The target is cell shape determination protein CcmA from Erythrobacter, possibly a single domain of it.

Target sequence: MSNPERLPTNGEFSGMARGDVLVPAGADIEISGMIGGDVIVEAGAKAHISGMVRGKVIDLGGEVRVTGMTG

Starting minibinder sequence: SRQEIKRAVERIVEEGLNEEQIDRVIDELGITTVETYVKLFEAVGKAVVRAKEERDERAKNTLKAFVYVLIRRVKDFDEVLLKNALFMLRKLNQ

Backbone model:
Amino acid sequence: MSNPERLPTNGEFSGMARGDVLVPAGADIEISGMIGGDVIVEAGAKAHISGMVRGKVIDLGGEVRVTGMTG
Amino acid sequence: SRQEIKRAVERIVEEGLNEEQIDRVIDELGITTVETYVKLFEAVGKAVVRAKEERDERAKNTLKAFVYVLIRRVKDFDEVLLKNALFMLRKLNQ
Repeated sequence: MSNPERLPTNGEFSGMARGDVLVPAGADIEISGMIGGDVIVEAGAKAHISGMVRGKVIDLGGEVRVTGMTG
Repeated sequence: SRQEIKRAVERIVEEGLNEEQIDRVIDELGITTVETYVKLFEAVGKAVVRAKEERDERAKNTLKAFVYVLIRRVKDFDEVLLKNALFMLRKLNQ
């Protein structure tokens, strides 16, 4: 099984990830790009999803705002 | 540029362009690489969300035409882009 791709702790992810991604604790990031799998949001992370997530958003105790498309 | 692509998508939707016209706009923008397609998909995806939120059926129909053009362009080019285009089409049909 592949580990989720760990996203940066701040700024904007505007690229393309083939599988699952992880928004690490303490992060404050906008996801405007394309995620092929799930977005896993650790406790204490902030994620603004403005892009496309083909999987699910799995919120483990973070702060998630969705203005884009999710599975 | 990202902003140029965004404005072009807005114009396509506002004017209700057909597939042939949309093809020409994509050519004019120079969308030839995965990187430029990602920027285009971002702009189209935002337009899809807006059209659905506003229940704008004319915009949704133009965006379906747009997504069909994207599918044709990317199906033999990049599997991930194809999957994202199909995802947008499913969202437009909901």

All structures and binding outcomes here are computational predictions, and none has been measured.

Problem: Binder F87, in helix 5, rests against target M52, V53, R54, M69, T70 and G71. What does F87H do?

Solution: It ranks far worse, with no reliable bound structure. Histidine is smaller and more polar, and probably suits this methionine-flanked patch poorly.

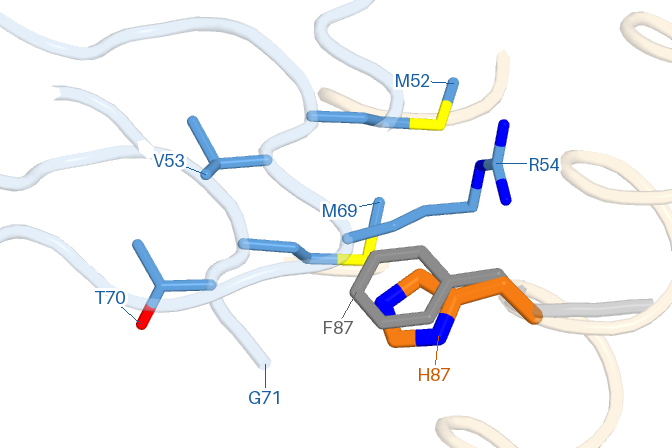
F87H, overlaid on the earlier design's pose, beside target M52, V53, R54 and M69–G71 (old side chain gray, new orange, target blue). Each close-up shows one of several predicted models, with close polar atoms joined by dashes; the description keeps to bonds found in a majority of the models.

Problem: Does F87Y, which adds a hydroxyl to that same ring, change predicted binding?

Solution: It is predicted to weaken binding greatly, again leaving the pose uncertain. The site may lack room or a partner for the hydroxyl.

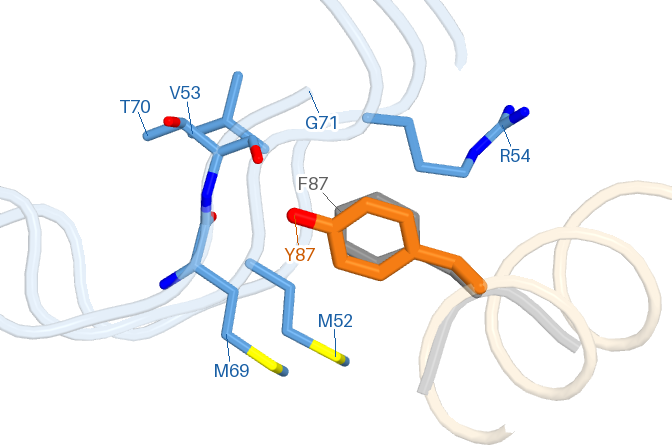
F87Y with target M52, V53, R54 and M69–G71.

Problem: Binder E42, in helix 3, lies near the similarly charged target E12. What follows from E42A?

Solution: The ranking hardly moves, so E42 stays. Alanine only grazes target S32, and the charge repulsion it removes is probably minor.

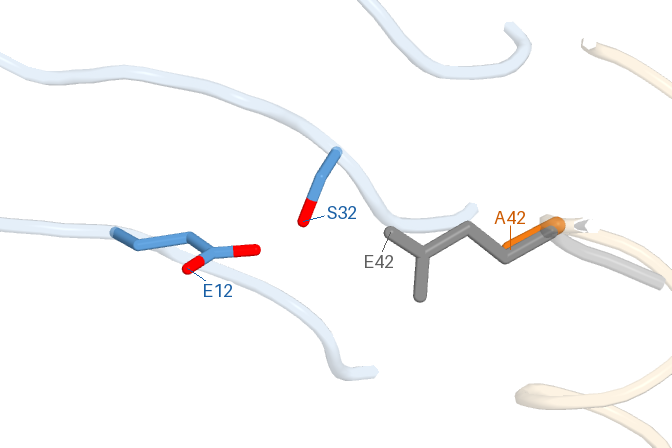
E42A near target E12 and S32.

Problem: Binder N84, in helix 5, touches target M34. How does N84R fare?

Solution: The predicted effect is strongly negative, and no dependable pose emerges. A positive charge may be unwelcome among the target's methionines and close to its R54.

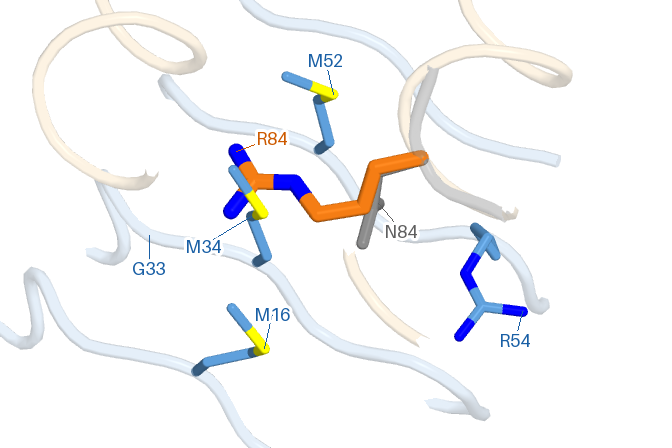
N84R, overlaid on the earlier design's pose, among target M16, G33, M34, M52 and R54.

Problem: Binder K83, in helix 5, lies against target R54, positive beside positive. What about K83L?

Solution: It ranks better and is kept. Leucine still packs against R54, probably retaining the useful contact without the repulsion. The gain comes despite losing a salt bridge between binder R2 and target E12.

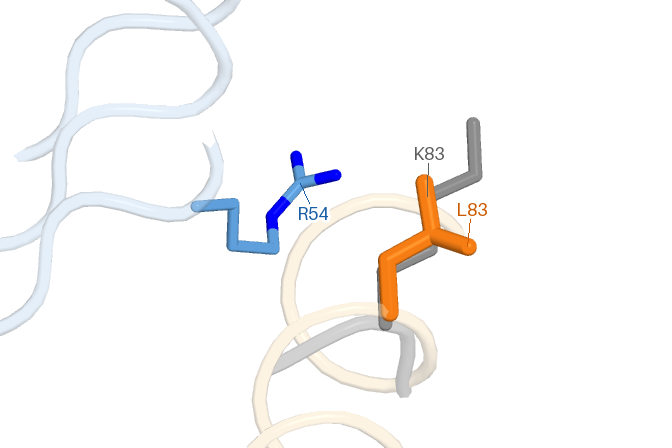
K83L beside target R54.

Problem: With L83 in place, what does N84S make of the binder's contact with target M34?

Solution: The substitution is predicted to strengthen binding and carries forward. Serine only brushes target M34, M52 and R54, so added packing is an unlikely explanation. Removing a polar amide from greasy surroundings may help.

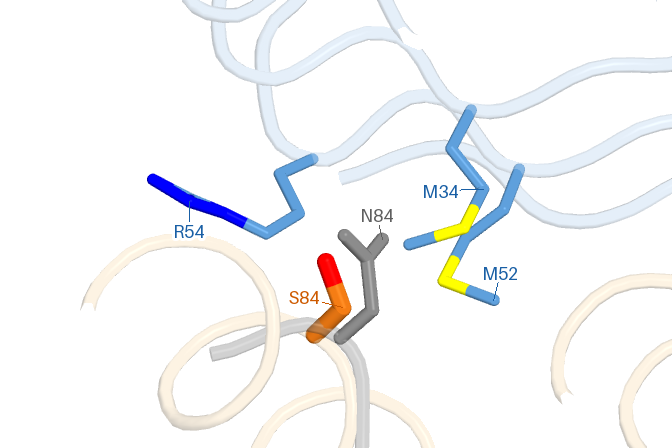
N84S near target M34, M52 and R54.

Problem: Binder R50, in helix 3, has no lasting target contact, while V80, in helix 5, meets target M16 and R18. How does R50K/V80T compare with the best design so far?

Solution: The pair is superior by the score, and both are kept. K50 also makes no lasting contact, while T80 preserves valine's packing and adds a hydrogen bond to R18. That bond is a plausible cause, but neither substitution is tested alone.

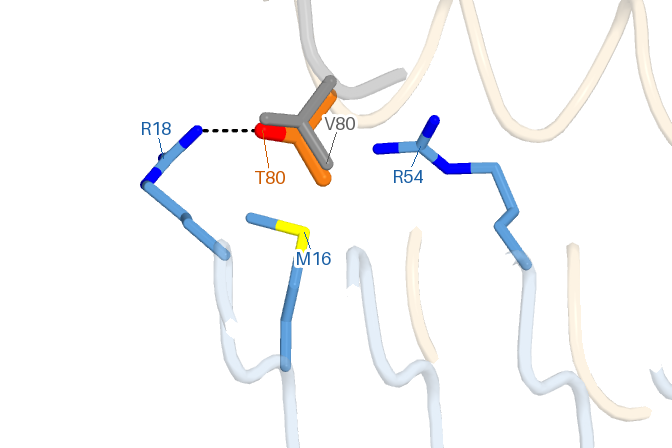
V80T with target M16, R18 and R54.

Problem: Binder F41, in helix 3, leans on target M34. What happens with F41S?

Solution: It ranks worse. Serine still touches M34, but binder L81 loses that methionine and F87 loses target V53. The ring's bulk may support the surrounding packing.

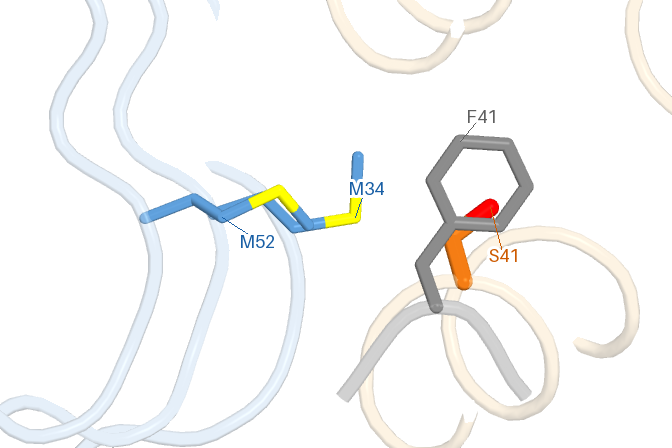
F41S with target M34 and M52.

Problem: And F41V, which puts a branched hydrophobic side chain against target M34?

Solution: Predicted binding weakens here too. Valine reaches M34, yet binder L81 again loses it. Hydrophobicity without enough length seems insufficient.

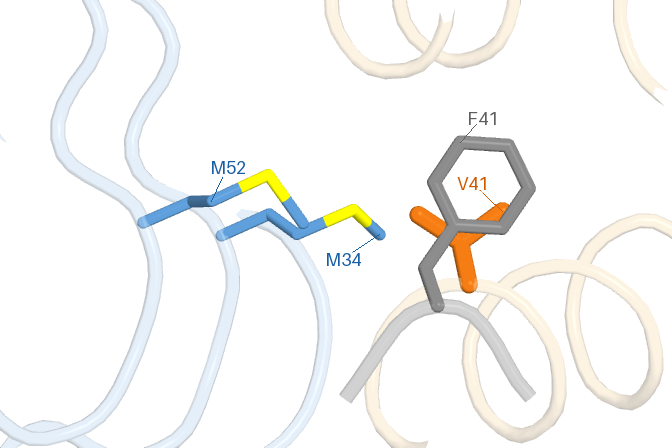
F41V with target M34 and M52.

Problem: Binder K46, in helix 3, just brushes target S50. What is the effect of K46R?

Solution: The predicted effect is neutral, and K46 remains. Arginine finds no stable partner on the target, suggesting that this position contributes little.

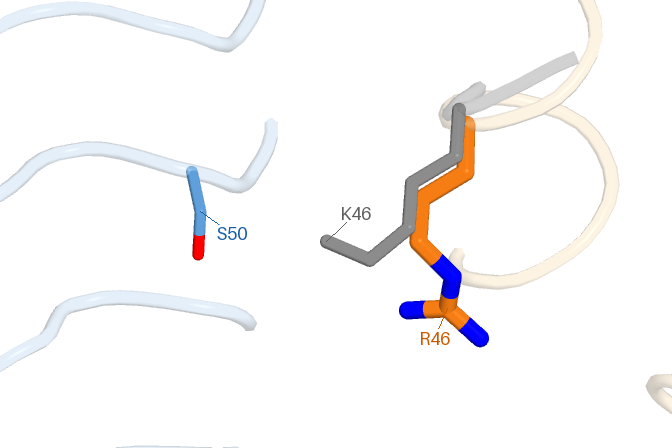
K46R near target S50.

Problem: Binder V49, in helix 3, sits against target G68. How does V49Q rank?

Solution: It is inferior by the score. Glutamine hydrogen-bonds to the backbone of target T67 and G68 and packs against G68 and M69. These bonds may not repay the cost of taking its amide out of water.

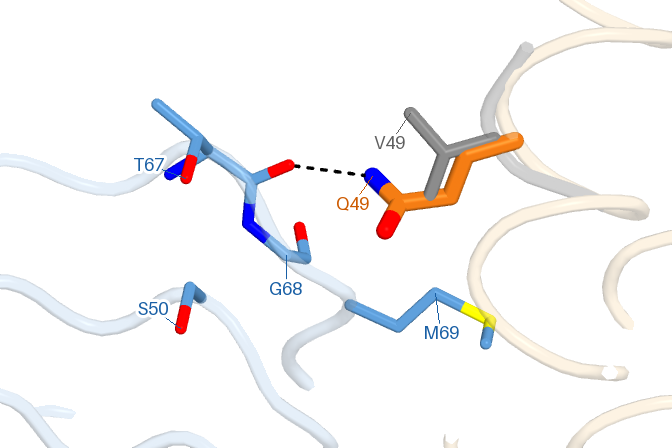
V49Q with target S50, T67, G68 and M69.

Problem: Binder M88, in helix 5, contacts target M52 and M69. What does M88F bring?

Solution: The ranking is essentially unchanged, so M88 stays. Phenylalanine touches the same methionines, and either large nonpolar side chain appears to serve.

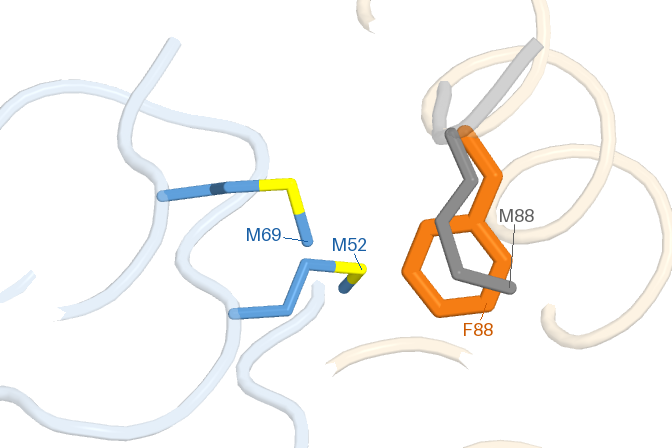
M88F against target M52 and M69.

Problem: Binder S84 makes only glancing contact with target M34, M52 and R54. What comes of S84F?

Solution: It ranks better and joins the best design so far. The ring packs against target M16, M34, I35, G36, M52 and R54, apparently filling a largely nonpolar space. Since serine and phenylalanine each improve on their predecessor while arginine does poorly, size alone cannot explain this position. Binder E42 also gains a hydrogen bond to the backbone of target G15.

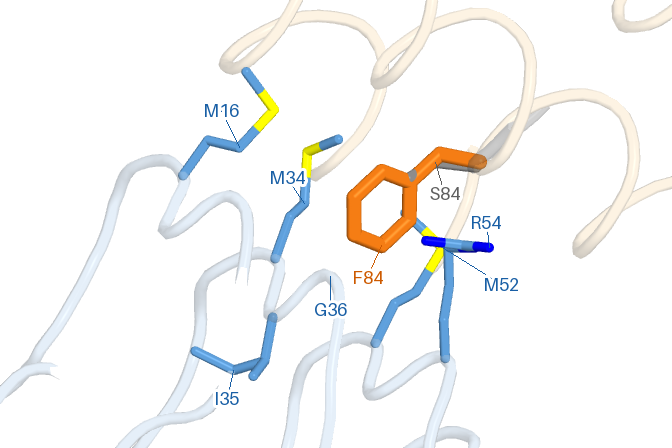
S84F among target M16, M34, I35, G36, M52 and R54.

Problem: Binder V38, in helix 3, nestles against target G15, M16 and M34. How does the longer side chain of V38L fare?

Solution: The predicted effect is negative. Leucine meets the same residues, but binder E42 loses its hydrogen bond to G15 and its packing against target G33 and M34. The extra length may nudge helix 3 away.

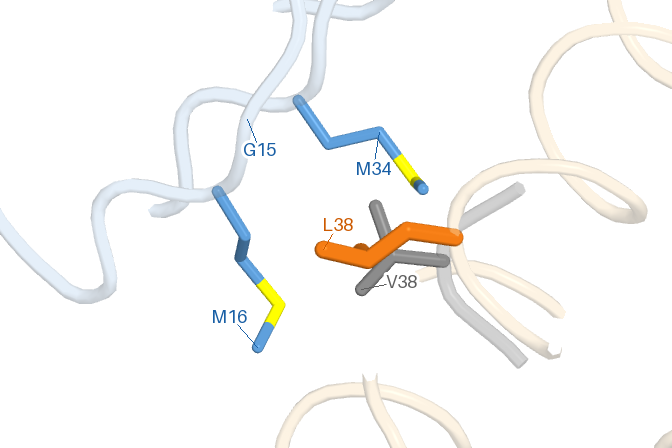
V38L against target G15, M16 and M34.

Problem: Binder L83 touches target R54, and F84 lies among target M16, M34, I35, G36, M52 and R54. What does L83S/F84Y do?

Solution: This step ranks far worse. S83 hydrogen-bonds to R54, while Y84 bonds to the backbone of target A17, M34, I35 and G36 but loses M52. Burying a hydroxyl or giving up leucine's nonpolar surface could be costly, though the effects cannot be separated.

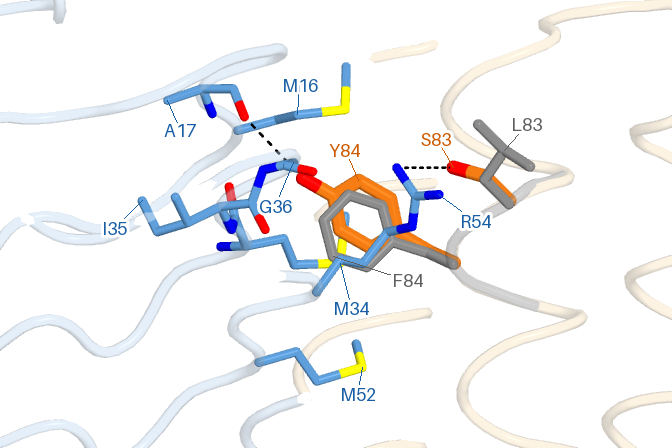
L83S/F84Y with target M16, A17, M34, I35, G36, M52 and R54.

Problem: Binder V49 now contacts target G68 and M69. What about V49W?

Solution: Predicted binding stays about level, and valine is retained. Tryptophan packs along target T67, G68 and M69 and hydrogen-bonds to the T67 backbone. As with glutamine, a backbone bond brings no gain, though the larger nonpolar surface may offset its cost.

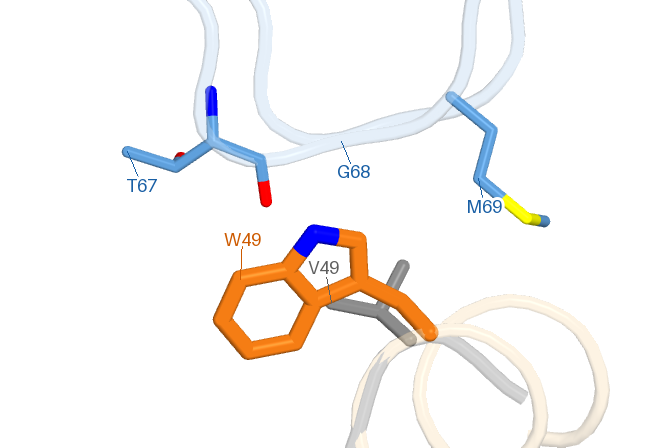
V49W along target T67, G68 and M69.

Problem: Binder F41 still lies against target M34. How does F41M compare?

Solution: It ranks about the same, so F41 stays. Methionine keeps the M34 contact. Taken with serine and valine, this suggests a need for nonpolar bulk and reach, with the aromatic ring optional.

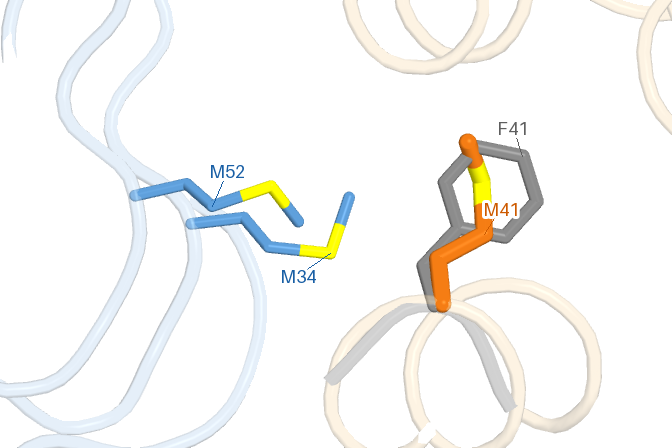
F41M with target M34 and M52.

Problem: Binder F87 currently covers target M52, R54, M69, T70 and G71. What follows from F87Q?

Solution: It is predicted to weaken binding. Glutamine hydrogen-bonds to the backbone of target V53 and still touches R54, but gives up M52 and M69–G71. The bond apparently cannot replace the ring's broad packing.

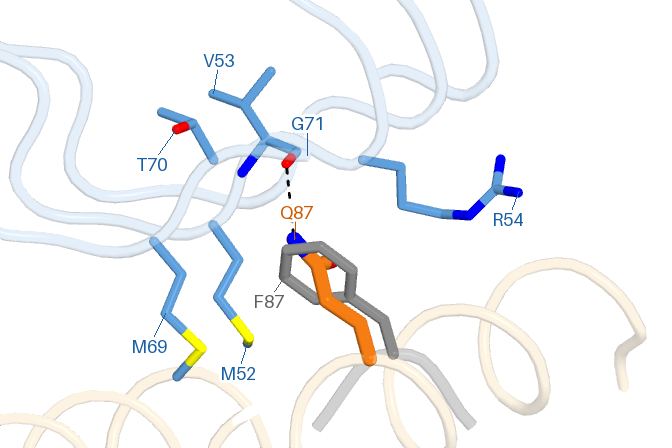
F87Q with target M52, V53, R54 and M69–G71.

The best design overall carries R50K/V80T/K83L/N84F. It ranks far better than the starting design, and its interface is predicted with confidence.

Final sequence: SRQEIKRAVERIVEEGLNEEQIDRVIDELGITTVETYVKLFEAVGKAVVKAKEERDERAKNTLKAFVYVLIRRVKDFDETLLLFALFMLRKLNQ

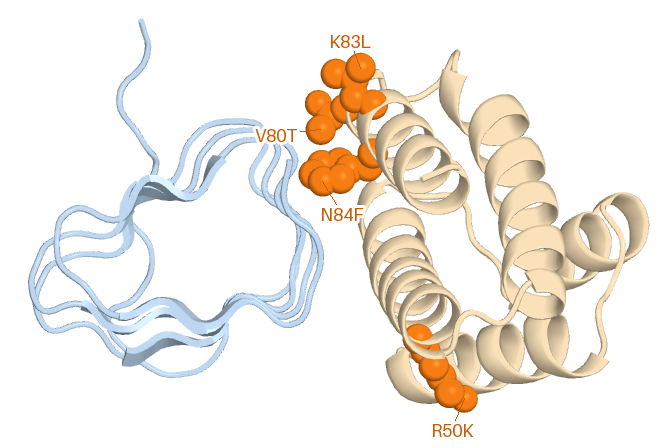
The final complex, with the target pale blue, the binder pale orange and the side chains that differ from the start as orange spheres.

The predictions favor a binder that covers the target's loop methionines, M16, M34, M52 and M69, with nonpolar side chains from helices 3 and 5. Phenylalanine is preferred at binder position 84, among M16, M34 and M52, and at 87, between M52 and M69. Positions 41 and 88 do well with either phenylalanine or methionine. Compact valine suits 38, and valine or tryptophan suits 49.

Beside target R54, uncharged leucine is favored over lysine at binder position 83. The final model's polar contacts complement this packing: binder T80 and D78 engage target R18, while binder E42 and K91 hydrogen-bond to the backbone of target G15 and T70, respectively.

The predictions argue against polar replacements at 87, arginine at 84, the L83S/F84Y pair, short side chains at 41, leucine at 38 and glutamine at 49. On this target, extra hydrogen bonds are not expected to make up for lost nonpolar packing.